# A minibinder against a TetR family regulator

How does a small helical protein hold a surface where oily side chains lie among many charged ones? That is the problem posed by this site on a TetR family transcriptional regulator from Bacilli. The binder has 94 residues and meets the target mainly through its helices 2 and 3. All structures and binding changes here are computed, not measured.

Target sequence: MQDLRFRRIEENLRDALLTLLRKKDFHKITVTDICRTAKCSRNAFYLHYESKENLYNAILMDIILDIEDSCRPVVEKLSDIGVTESKEYLTNILNTVEKHRPILSQLLENKQVDFSNNLKNSMVQAMRTNSEKMNSDVDSGYIYYIASGIVGFIEYWIIHTDYTLEEAKEKLFQITFQNSYYNS

Starting binder, the initial lead: SKAKKLLKLGKKAYKVFLAGDDRKATKIMHKIGSVDNEAARDSLLKFFRVRREYREAADDGESDEDEYIAEALEALEAMIVALEQLVEEEEEEQ

Structure prediction before any mutation:
Amino acid sequence: MQDLRFRRIEENLRDALLTLLRKKDFHKITVTDICRTAKCSRNAFYLHYESKENLYNAILMDIILDIEDSCRPVVEKLSDIGVTESKEYLTNILNTVEKHRPILSQLLENKQVDFSNNLKNSMVQAMRTNSEKMNSDVDSGYIYYIASGIVGFIEYWIIHTDYTLEEAKEKLFQITFQNSYYNS
Amino acid sequence: SKAKKLLKLGKKAYKVFLAGDDRKATKIMHKIGSVDNEAARDSLLKFFRVRREYREAADDGESDEDEYIAEALEALEAMIVALEQLVEEEEEEQ
């Protein structure tokens, strides 16, 4: 398997590109910029990736996996899931989205990657796995509905609003837990 | 064609992974990461999910290398099947 030094350089390269993307557009970032920020040589970079585009694709996958991981159940049994547990679940997802906020608008608008659909599929898979681990028979239609709704909300939040993380949480809780009467 | 190039890379990643060169296989899989095919992209994501889960388990002292290898190979095989279908689709359009 990979040794700890090789893995640490991989992580430093990822973090370096994420840091640089907060400051400027991807096409303006060079391999030299990435290496300087990661405190590694260009030779070390090329041991991990053939190009900055390959590193960017790795970050896309990392972000999807981060959000997928945040879909972990907060309790061991389905019967233990109430409003409090559901709020904690949604909170974990939105906290993870906020961690990646500086890059997400670019990712959500990138037609070549279709990030929203990949994220939805990952969330469906995570929810299905969680259902199986709990020995529950959660309806597939329910899983697709909830996953699509959460991804739709993330897209709305990041692309179409200037909500803070706390405003986004409050709005999502209102949408999710308020009874169907229009202003309840 | 682009699909044929991706398929060649996928087969190389599979062969290299079987030979025990995880690092080279991973590097090839990062190169494939712009594929415009849902099944191939899902397989690529599964490969990285399994690798990440294995690394996290190893950090906790609970990793299972045989399970990792089996699941990673399964993802690589699924990706090759998806890319073969993509090549076939492109040839039918010509």
């Amino acid at each position: 398997m990979q040794d700890l030094r090789f893995r640490r350089i991989e992580e430093n390269l990822r973090d370096a590109l994420l840091t640089l993307l907060r400051k400027k557009d991807f096409h303006k970032i060079t391999v030299t910029d990435i290496c300087r920020t990661a405190k590694c040589s260009r030779n070390a970079f090329y041991l991990h990736y053939e190009s900055k585009e390959n590193l960017y694709n790795a970050i896309l996958m990392d972000i999807i996996l981060d959000i997928e991981d945040s879909c972990r159940p907060v309790v061991e049994k389905l019967s233990d899931i109430g409003v409090t547990e559901s709020k904690e679940y949604l909170t974990n997802i939105l906290n993870t989205v906020e961690k990646h906020r500086p890059i997400l608008s670019q990712l959500l608008e990138n037609k070549q990657v279709d990030f929203s659909n990949n994220l939805k599929n990952s969330m469906v898979q995570a929810m299905r796995t969680n259902s199986e681990k709990m020995n529950s028979d959660v309806d597939s239609g329910y899983i697709y509905y909830i996953a699509s709704g959460i991804v739709g909300f993330i897209e709305y939040w990041i692309i179409h609003t200037d909500y803070t993380l706390e405003e986004a949480k409050e709005k999502l809780f209102q949408i999710t837990f308020q009874n169907s009467y229009y202003n309840s | 064609s682009k699909a044929k190039k991706l398929l060649k890379l996928g087969k190389k990643a599979y062969k290299v992974f079987l030979a025990g060169d995880d690092r080279k296989a991973t590097k090839i899989m990062h190169k494939i990461g712009s594929v415009d095919n849902e099944a191939a992209r899902d397989s690529l994501l599964k490969f990285f999910r399994v690798r990440r889960e294995y690394r996290e388990a190893a950090d906790d002292g609970e990793s299972d290398e045989d399970e990792y290898i089996a699941e990673a190979l399964e993802a690589l095989e699924a990706m090759i099947v998806a890319l073969e279908q993509l090549v076939e689709e492109e040839e039918e359009e010509q």

## Helix 3 and its surroundings

If R49Y is made, is the predicted binding stronger or weaker?

Result: Weaker. The binder's Arg49, on helix 3, lies against the target's Leu65 and forms a salt bridge with its Glu68. Tyrosine keeps the leucine contact and hydrogen-bonds to the target's Arg72, which apparently does not repay the lost charge pair.

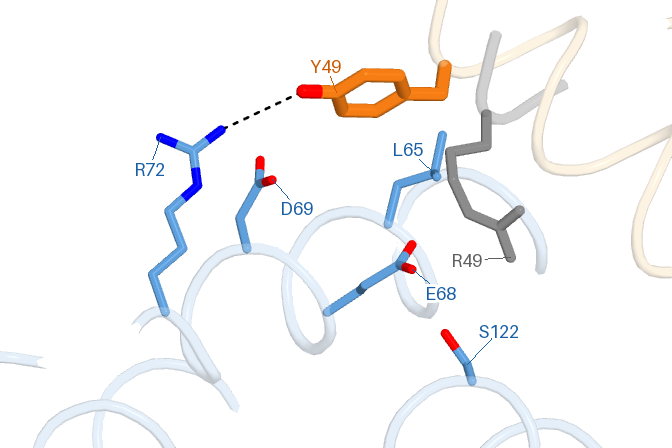
R49Y near the target's Leu65, Glu68 and Arg72, with the old side chain gray, the new one orange and target residues blue. Here and below, any dashes link polar atoms that lie close in one sampled model; only those that persist from model to model count as bonds in the text.

Briefly: R55Y and predicted binding?

Result: Impairs it greatly. The binder's Arg55 pairs with the target's Glu10 and hydrogen-bonds to its Gln2, while lying against the like-charged Arg7. Tyrosine still touches Arg7 and bonds to the target's Met1 backbone, but loses the salt bridge, probably the more valuable contact.

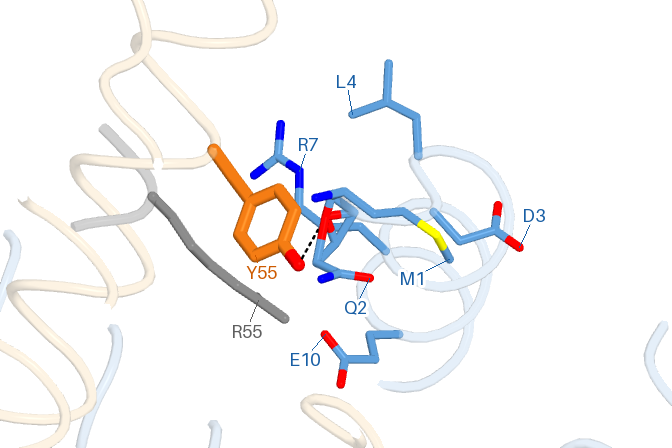
R55Y beside the target's Met1, Gln2, Arg7 and Glu10.

Should D36K be considered a gain-of-binding variant?

Result: No, the prediction is about neutral, and the swap is not kept. Position 36 sits in the binder's loop before helix 3, where neither aspartate nor lysine makes steady contact with the target.

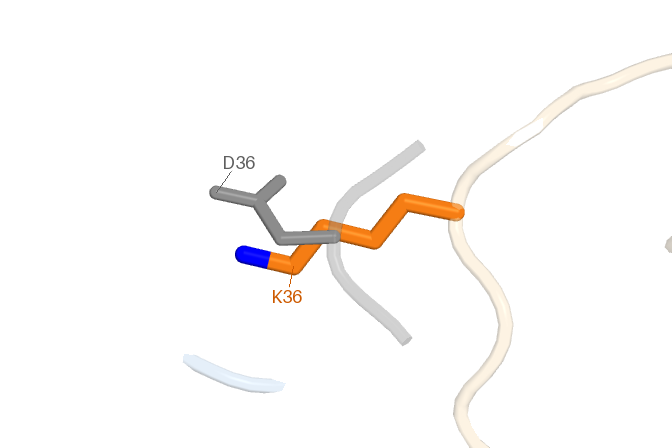
D36K, with no target residue close enough to draw.

Is R23K/D36K/R55Y bad news for binding?

Result: Yes, predicted binding falls sharply, and no reliable complex emerges. In the current lead, Arg23 on helix 2 pairs with the target's Asp3 and rests on its Phe6. Lysine preserves that charge, so suspicion falls on R55Y, which is costly by itself.

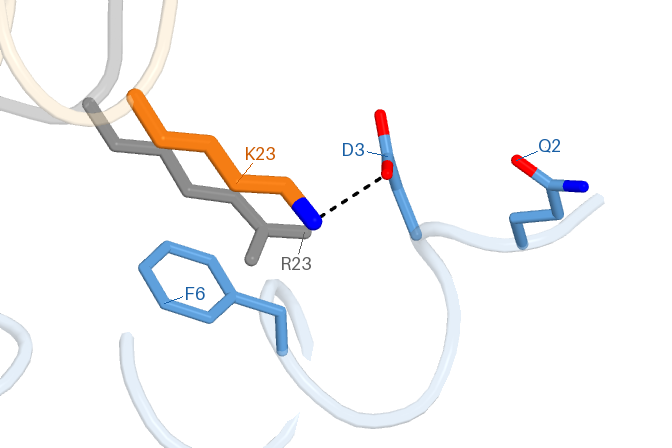
R23K near the target's Gln2, Asp3 and Phe6.

Does I28L/R41Y/R55Y make a stronger or weaker binder?

Result: Much weaker in the prediction, with the binder's placement uncertain. In the current lead, Ile28 has no steady partner and Arg41 touches the target's Asn118. R55Y could explain the loss, so little is learned about the other swaps.

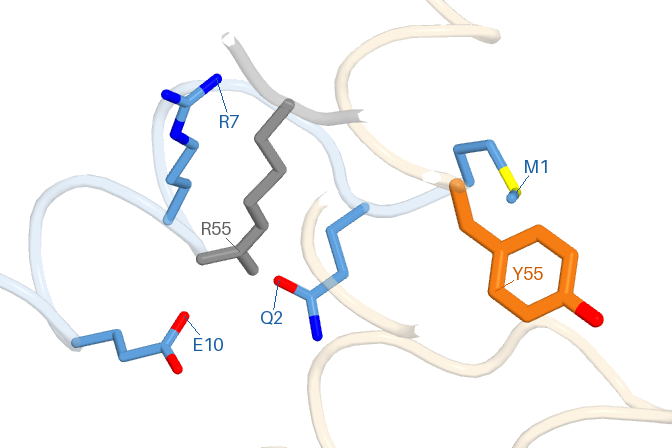
R55Y laid onto the earlier design's pose, near the target's Arg7 and Glu10.

What does R51E/D59L/Y68Q do to binding?

Result: It is predicted to impair it badly, leaving no trustworthy pose. The binder's Arg51 normally pairs with the target's Glu10, and its Asp59 with the target's Arg7; Tyr68, on binder helix 4, has no steady contact. Setting acid against acid while removing a neighboring salt bridge plausibly hurts, though no swap is isolated.

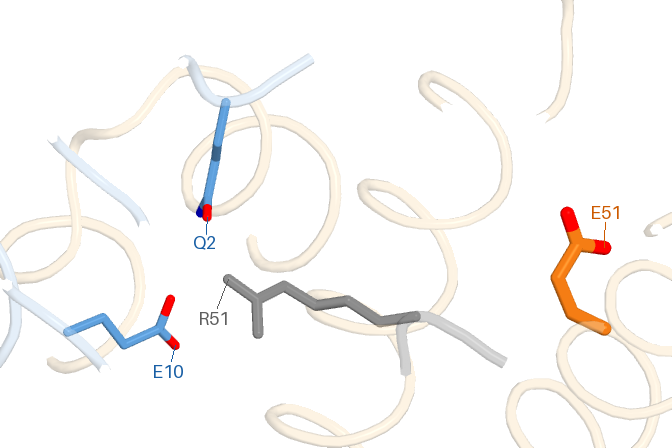
R51E laid onto the earlier design's pose, near the target's Gln2 and Glu10.

Does F48L/R52N/D59Y gain binding?

Result: No, it is expected to lose a great deal, and its position on the target is unresolved. The binder's Phe48 only grazes the target's Met61 and Leu65, but Arg52 forms salt bridges with the target's Asp66 and Asp69. Asparagine is short and neutral, and D59Y removes another charge, so the blame may be shared.

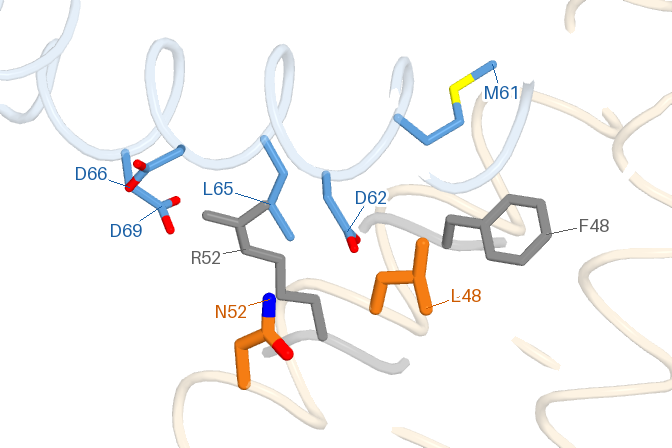
R52N and F48L near the target's Met61, Leu65, Asp66 and Asp69.

Is R52Y on its own bad news?

Result: Yes, very bad news in the prediction, which finds no dependable binding arrangement. Besides its salt bridges, the binder's Arg52 lies along the target's Leu65 and hydrogen-bonds to the Asp62 backbone. Tyrosine offers bulk, but this acidic patch seems to need a long, positive side chain.

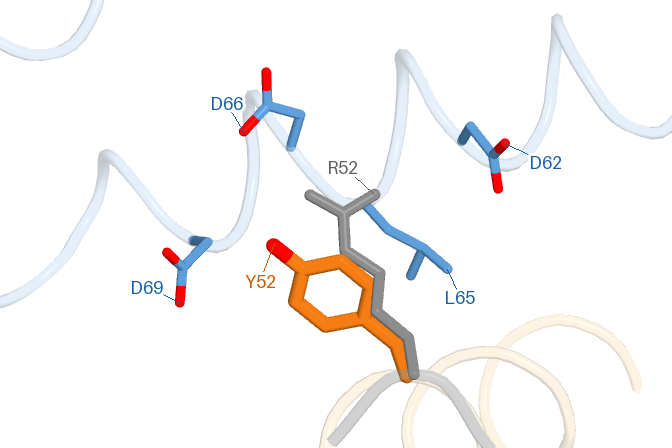
R52Y facing the target's Asp62, Leu65, Asp66 and Asp69.

## Helix 2 and the start of helix 3

With E38Q/E65H/Y68F, is the binder stronger or weaker?

Result: Far weaker, as modelled. The binder's Glu38 hydrogen-bonds to the target's Asn121, whereas glutamine touches the target's Glu132 in a shifted pose. Helix 2 gains contacts with the target's Met61 and Asp62 but loses others along Tyr46, Tyr49 and Glu50. Binder positions 65 and 68 make no steady contact before or after, and the cause of the shift is unclear.

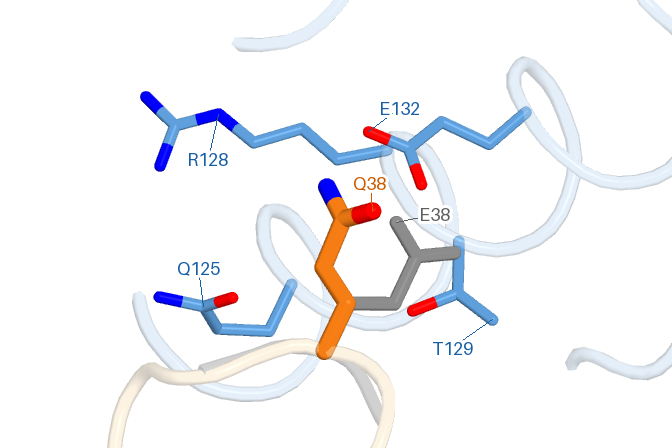
E38Q near the target's Arg128 and Glu132, with the old binder laid onto the new pose.

Briefly: R23Y/K27I/E56N and binding?

Result: Little predicted effect, so the current lead stays. The binder's Tyr23 gives up the salt bridge to the target's Asp3, keeps Phe6 and hydrogen-bonds to His48. Ile27 still touches the target's His48 and Glu50 but lacks the lysine's bond to the Tyr46 backbone. Asn56 removes a negative charge near the target's Asp69. The pose shifts and some hydrophobic packing on helix 3 is lost, so gains and losses may cancel.

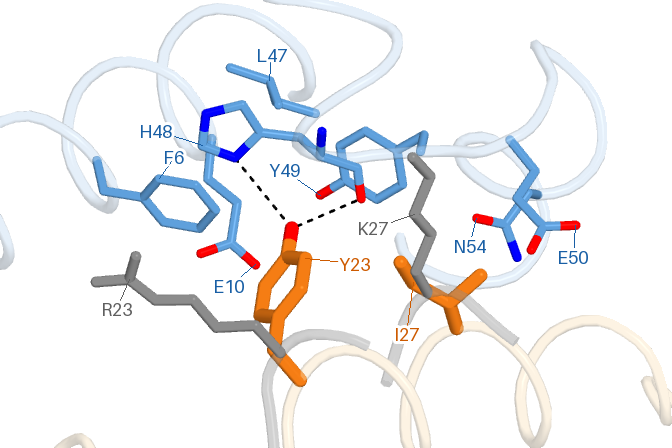
K27I and R23Y near the target's Phe6, His48, Glu50 and Asn54.

Should K27E count as a gain of binding?

Result: No, the computed loss is large, with no convincing pose. The binder's Lys27 lies along the target's His48, Tyr49 and Glu50. Since isoleucine is tolerated in the previous combination, the likely trouble is a negative charge near Glu50 and the Tyr46 backbone oxygen, more than the missing positive one.

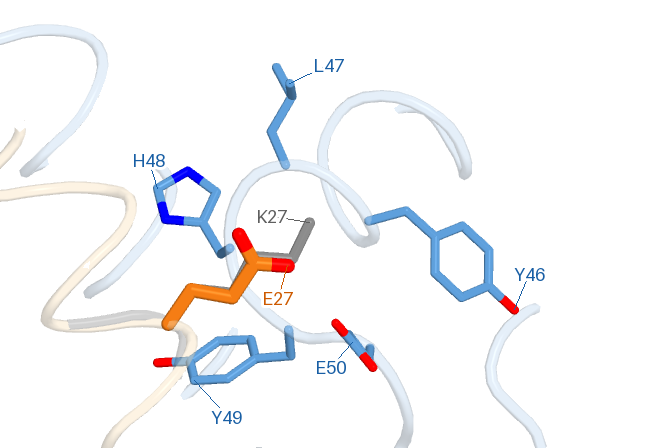
K27E laid onto the earlier design's pose, beside the target's Tyr46, His48 and Glu50.

Is R41Y alone bad news for the binder?

Result: No, it is very good news for predicted binding, and this variant becomes the current lead. Tyrosine, early in helix 3, rests on the target's Asn118 just as arginine does. Elsewhere, the binder's Ser34 gains a hydrogen bond to Asn118, its Asp42 touches the target's Gln125, and its Arg52 adds a salt bridge to Asp62. The arginine has no salt bridge to lose here, and a flat, neutral ring may seat the binder better.

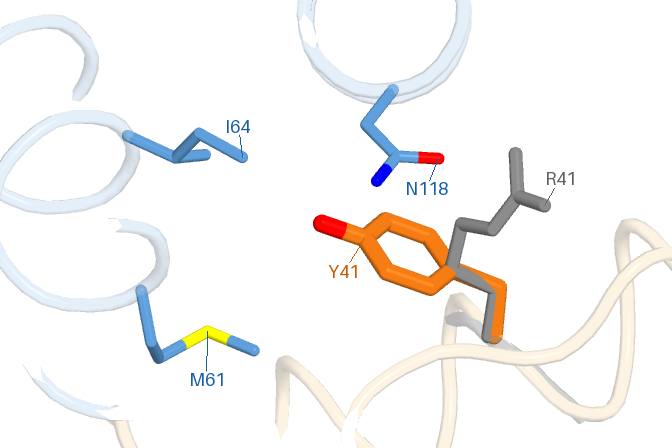
R41Y near the target's Met61, Ile64 and Asn118, with the old binder laid onto the new pose.

## Across the binding face

If D59Y is added to the Tyr41 design, is binding stronger or weaker?

Result: Weaker, by prediction. The binder's Asp59 pairs with the target's Arg7, while tyrosine only brushes Arg7 and Leu4. The salt bridges from binder Arg51 to target Glu10 and from binder Arg52 to target Asp62 also disappear, suggesting that these charge pairs support one another.

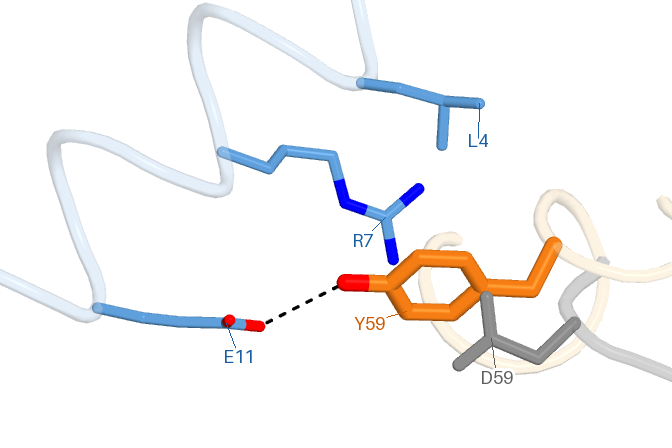
D59Y near the target's Leu4, Arg7 and Glu11.

How does R23L/H30M/F48G affect binding?

Result: It is expected to impair it severely. The binder's Leu23 keeps the target's Phe6 but cannot pair with Asp3. Met30, on helix 2, trades the histidine's contact with the target's Tyr49 for packing on Asn57 and Met61. Gly48 removes a ring that rests on Met61 in the current lead, and may loosen helix 3. Binder Arg51 also loses target Glu10, and no single swap can be blamed.

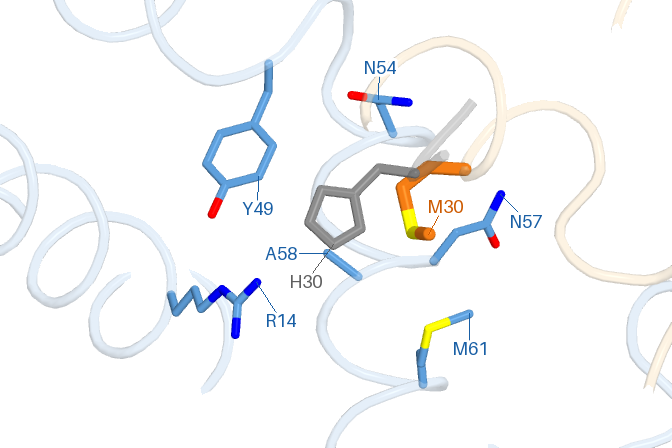
H30M among the target's Tyr49, Asn57, Ala58 and Met61.

Is S43A a gain-of-binding variant?

Result: No, modelled binding is roughly unchanged, and the swap is dropped. Neither serine nor alanine at this helix 3 position steadily touches the target. A new contact between binder Leu45 and target Ser122 brings no evident benefit.

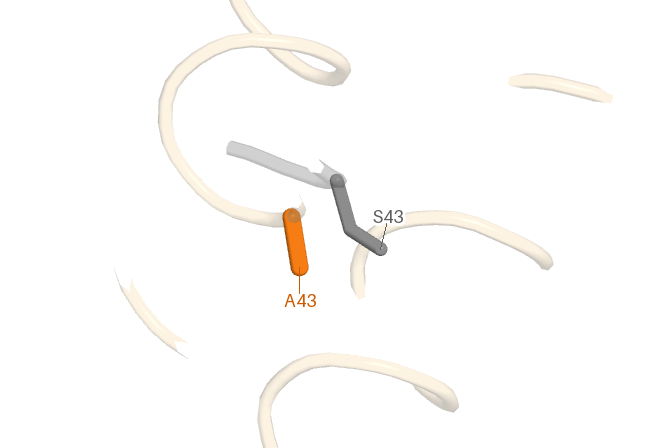
S43A, with no target residue near enough to show.

Is R55Y bad news once Tyr41 is in the current lead?

Result: Yes, predicted binding drops steeply, and the complex cannot be placed with confidence. The binder's Arg55 still pairs with the target's Glu10 in the current lead, and the better fit elsewhere apparently cannot replace it.

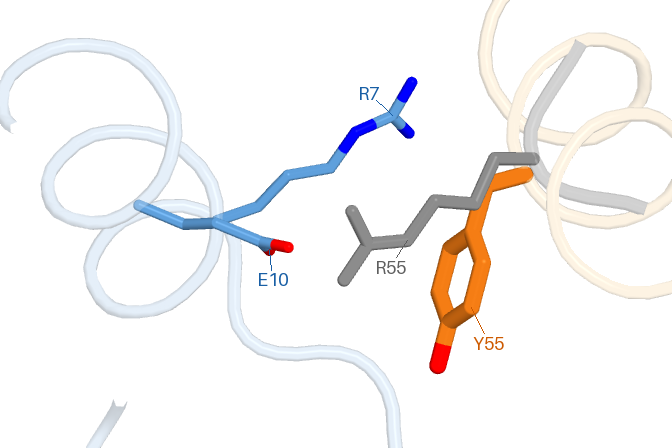
R55Y laid onto the earlier design's pose, beside the target's Arg7 and Glu10.

Does R23K/D36K/E92A give a stronger or weaker binder?

Result: Stronger in the prediction, and it becomes the current lead. The binder's Lys23 keeps the salt bridge to the target's Asp3 and packs on both Asp3 and Phe6. Lys36 now hydrogen-bonds to the target's Gln112 backbone, while position 92, on helix 4, remains without steady contact. Binder Tyr41 also reaches target Ile64, though the new contacts of Ser34 and Asp42 are lost. The credit belongs to the swaps as a group.

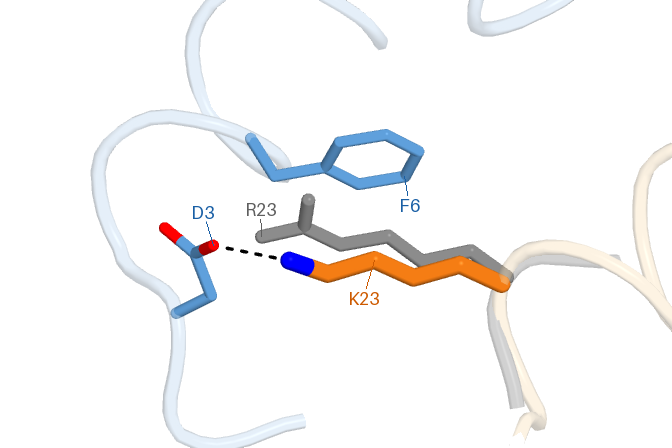
R23K beside the target's Asp3 and Phe6.

## The whole interface

The best design carries R23K/D36K/R41Y/E92A. It is predicted to bind far better than the start, with a confidently modelled interface.

Final sequence: SKAKKLLKLGKKAYKVFLAGDDKKATKIMHKIGSVKNEAAYDSLLKFFRVRREYREAADDGESDEDEYIAEALEALEAMIVALEQLVEEEEAEQ

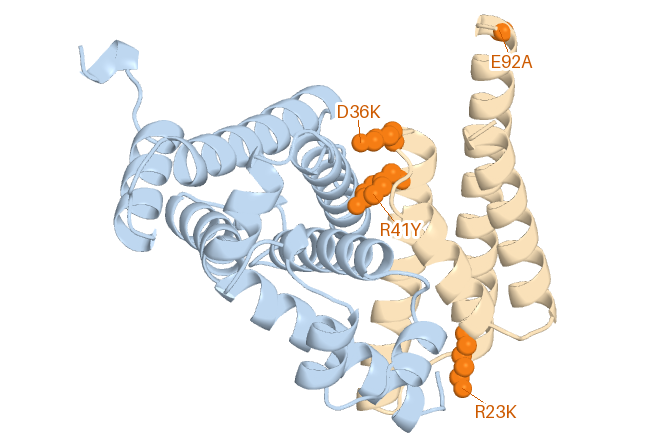
The final complex, with the target pale blue, the binder pale orange and side chains that differ from the start as orange spheres.

What does this target want from a binder?

The predictions favor a hydrophobic center bordered by matched charges. Binder Leu44, Leu45 and Phe48 cover the target's Met61, Ile64 and Leu65, though none is tested alone. Beside them, tyrosine at binder position 41 gives the clearest gain.

Around that center, the predictions favor arginine at binder positions 52 and 55, facing the target's Asp62/Asp66/Asp69 patch and Glu10 respectively. Binder Arg49 suits the target's Glu68, and binder Asp59 its Arg7. Binder Arg51 also pairs with Glu10, but is changed only in combination. On helix 2 and the following loop, the best design has lysines at 23, 27 and 36, with some room for neutral residues at 23 and 27.

The predictions argue against an acid at binder position 27, and against trading the salt bridges at 49, 52, 55 or 59 for tyrosine. The ring is favored at 41, where it displaces no charge pair.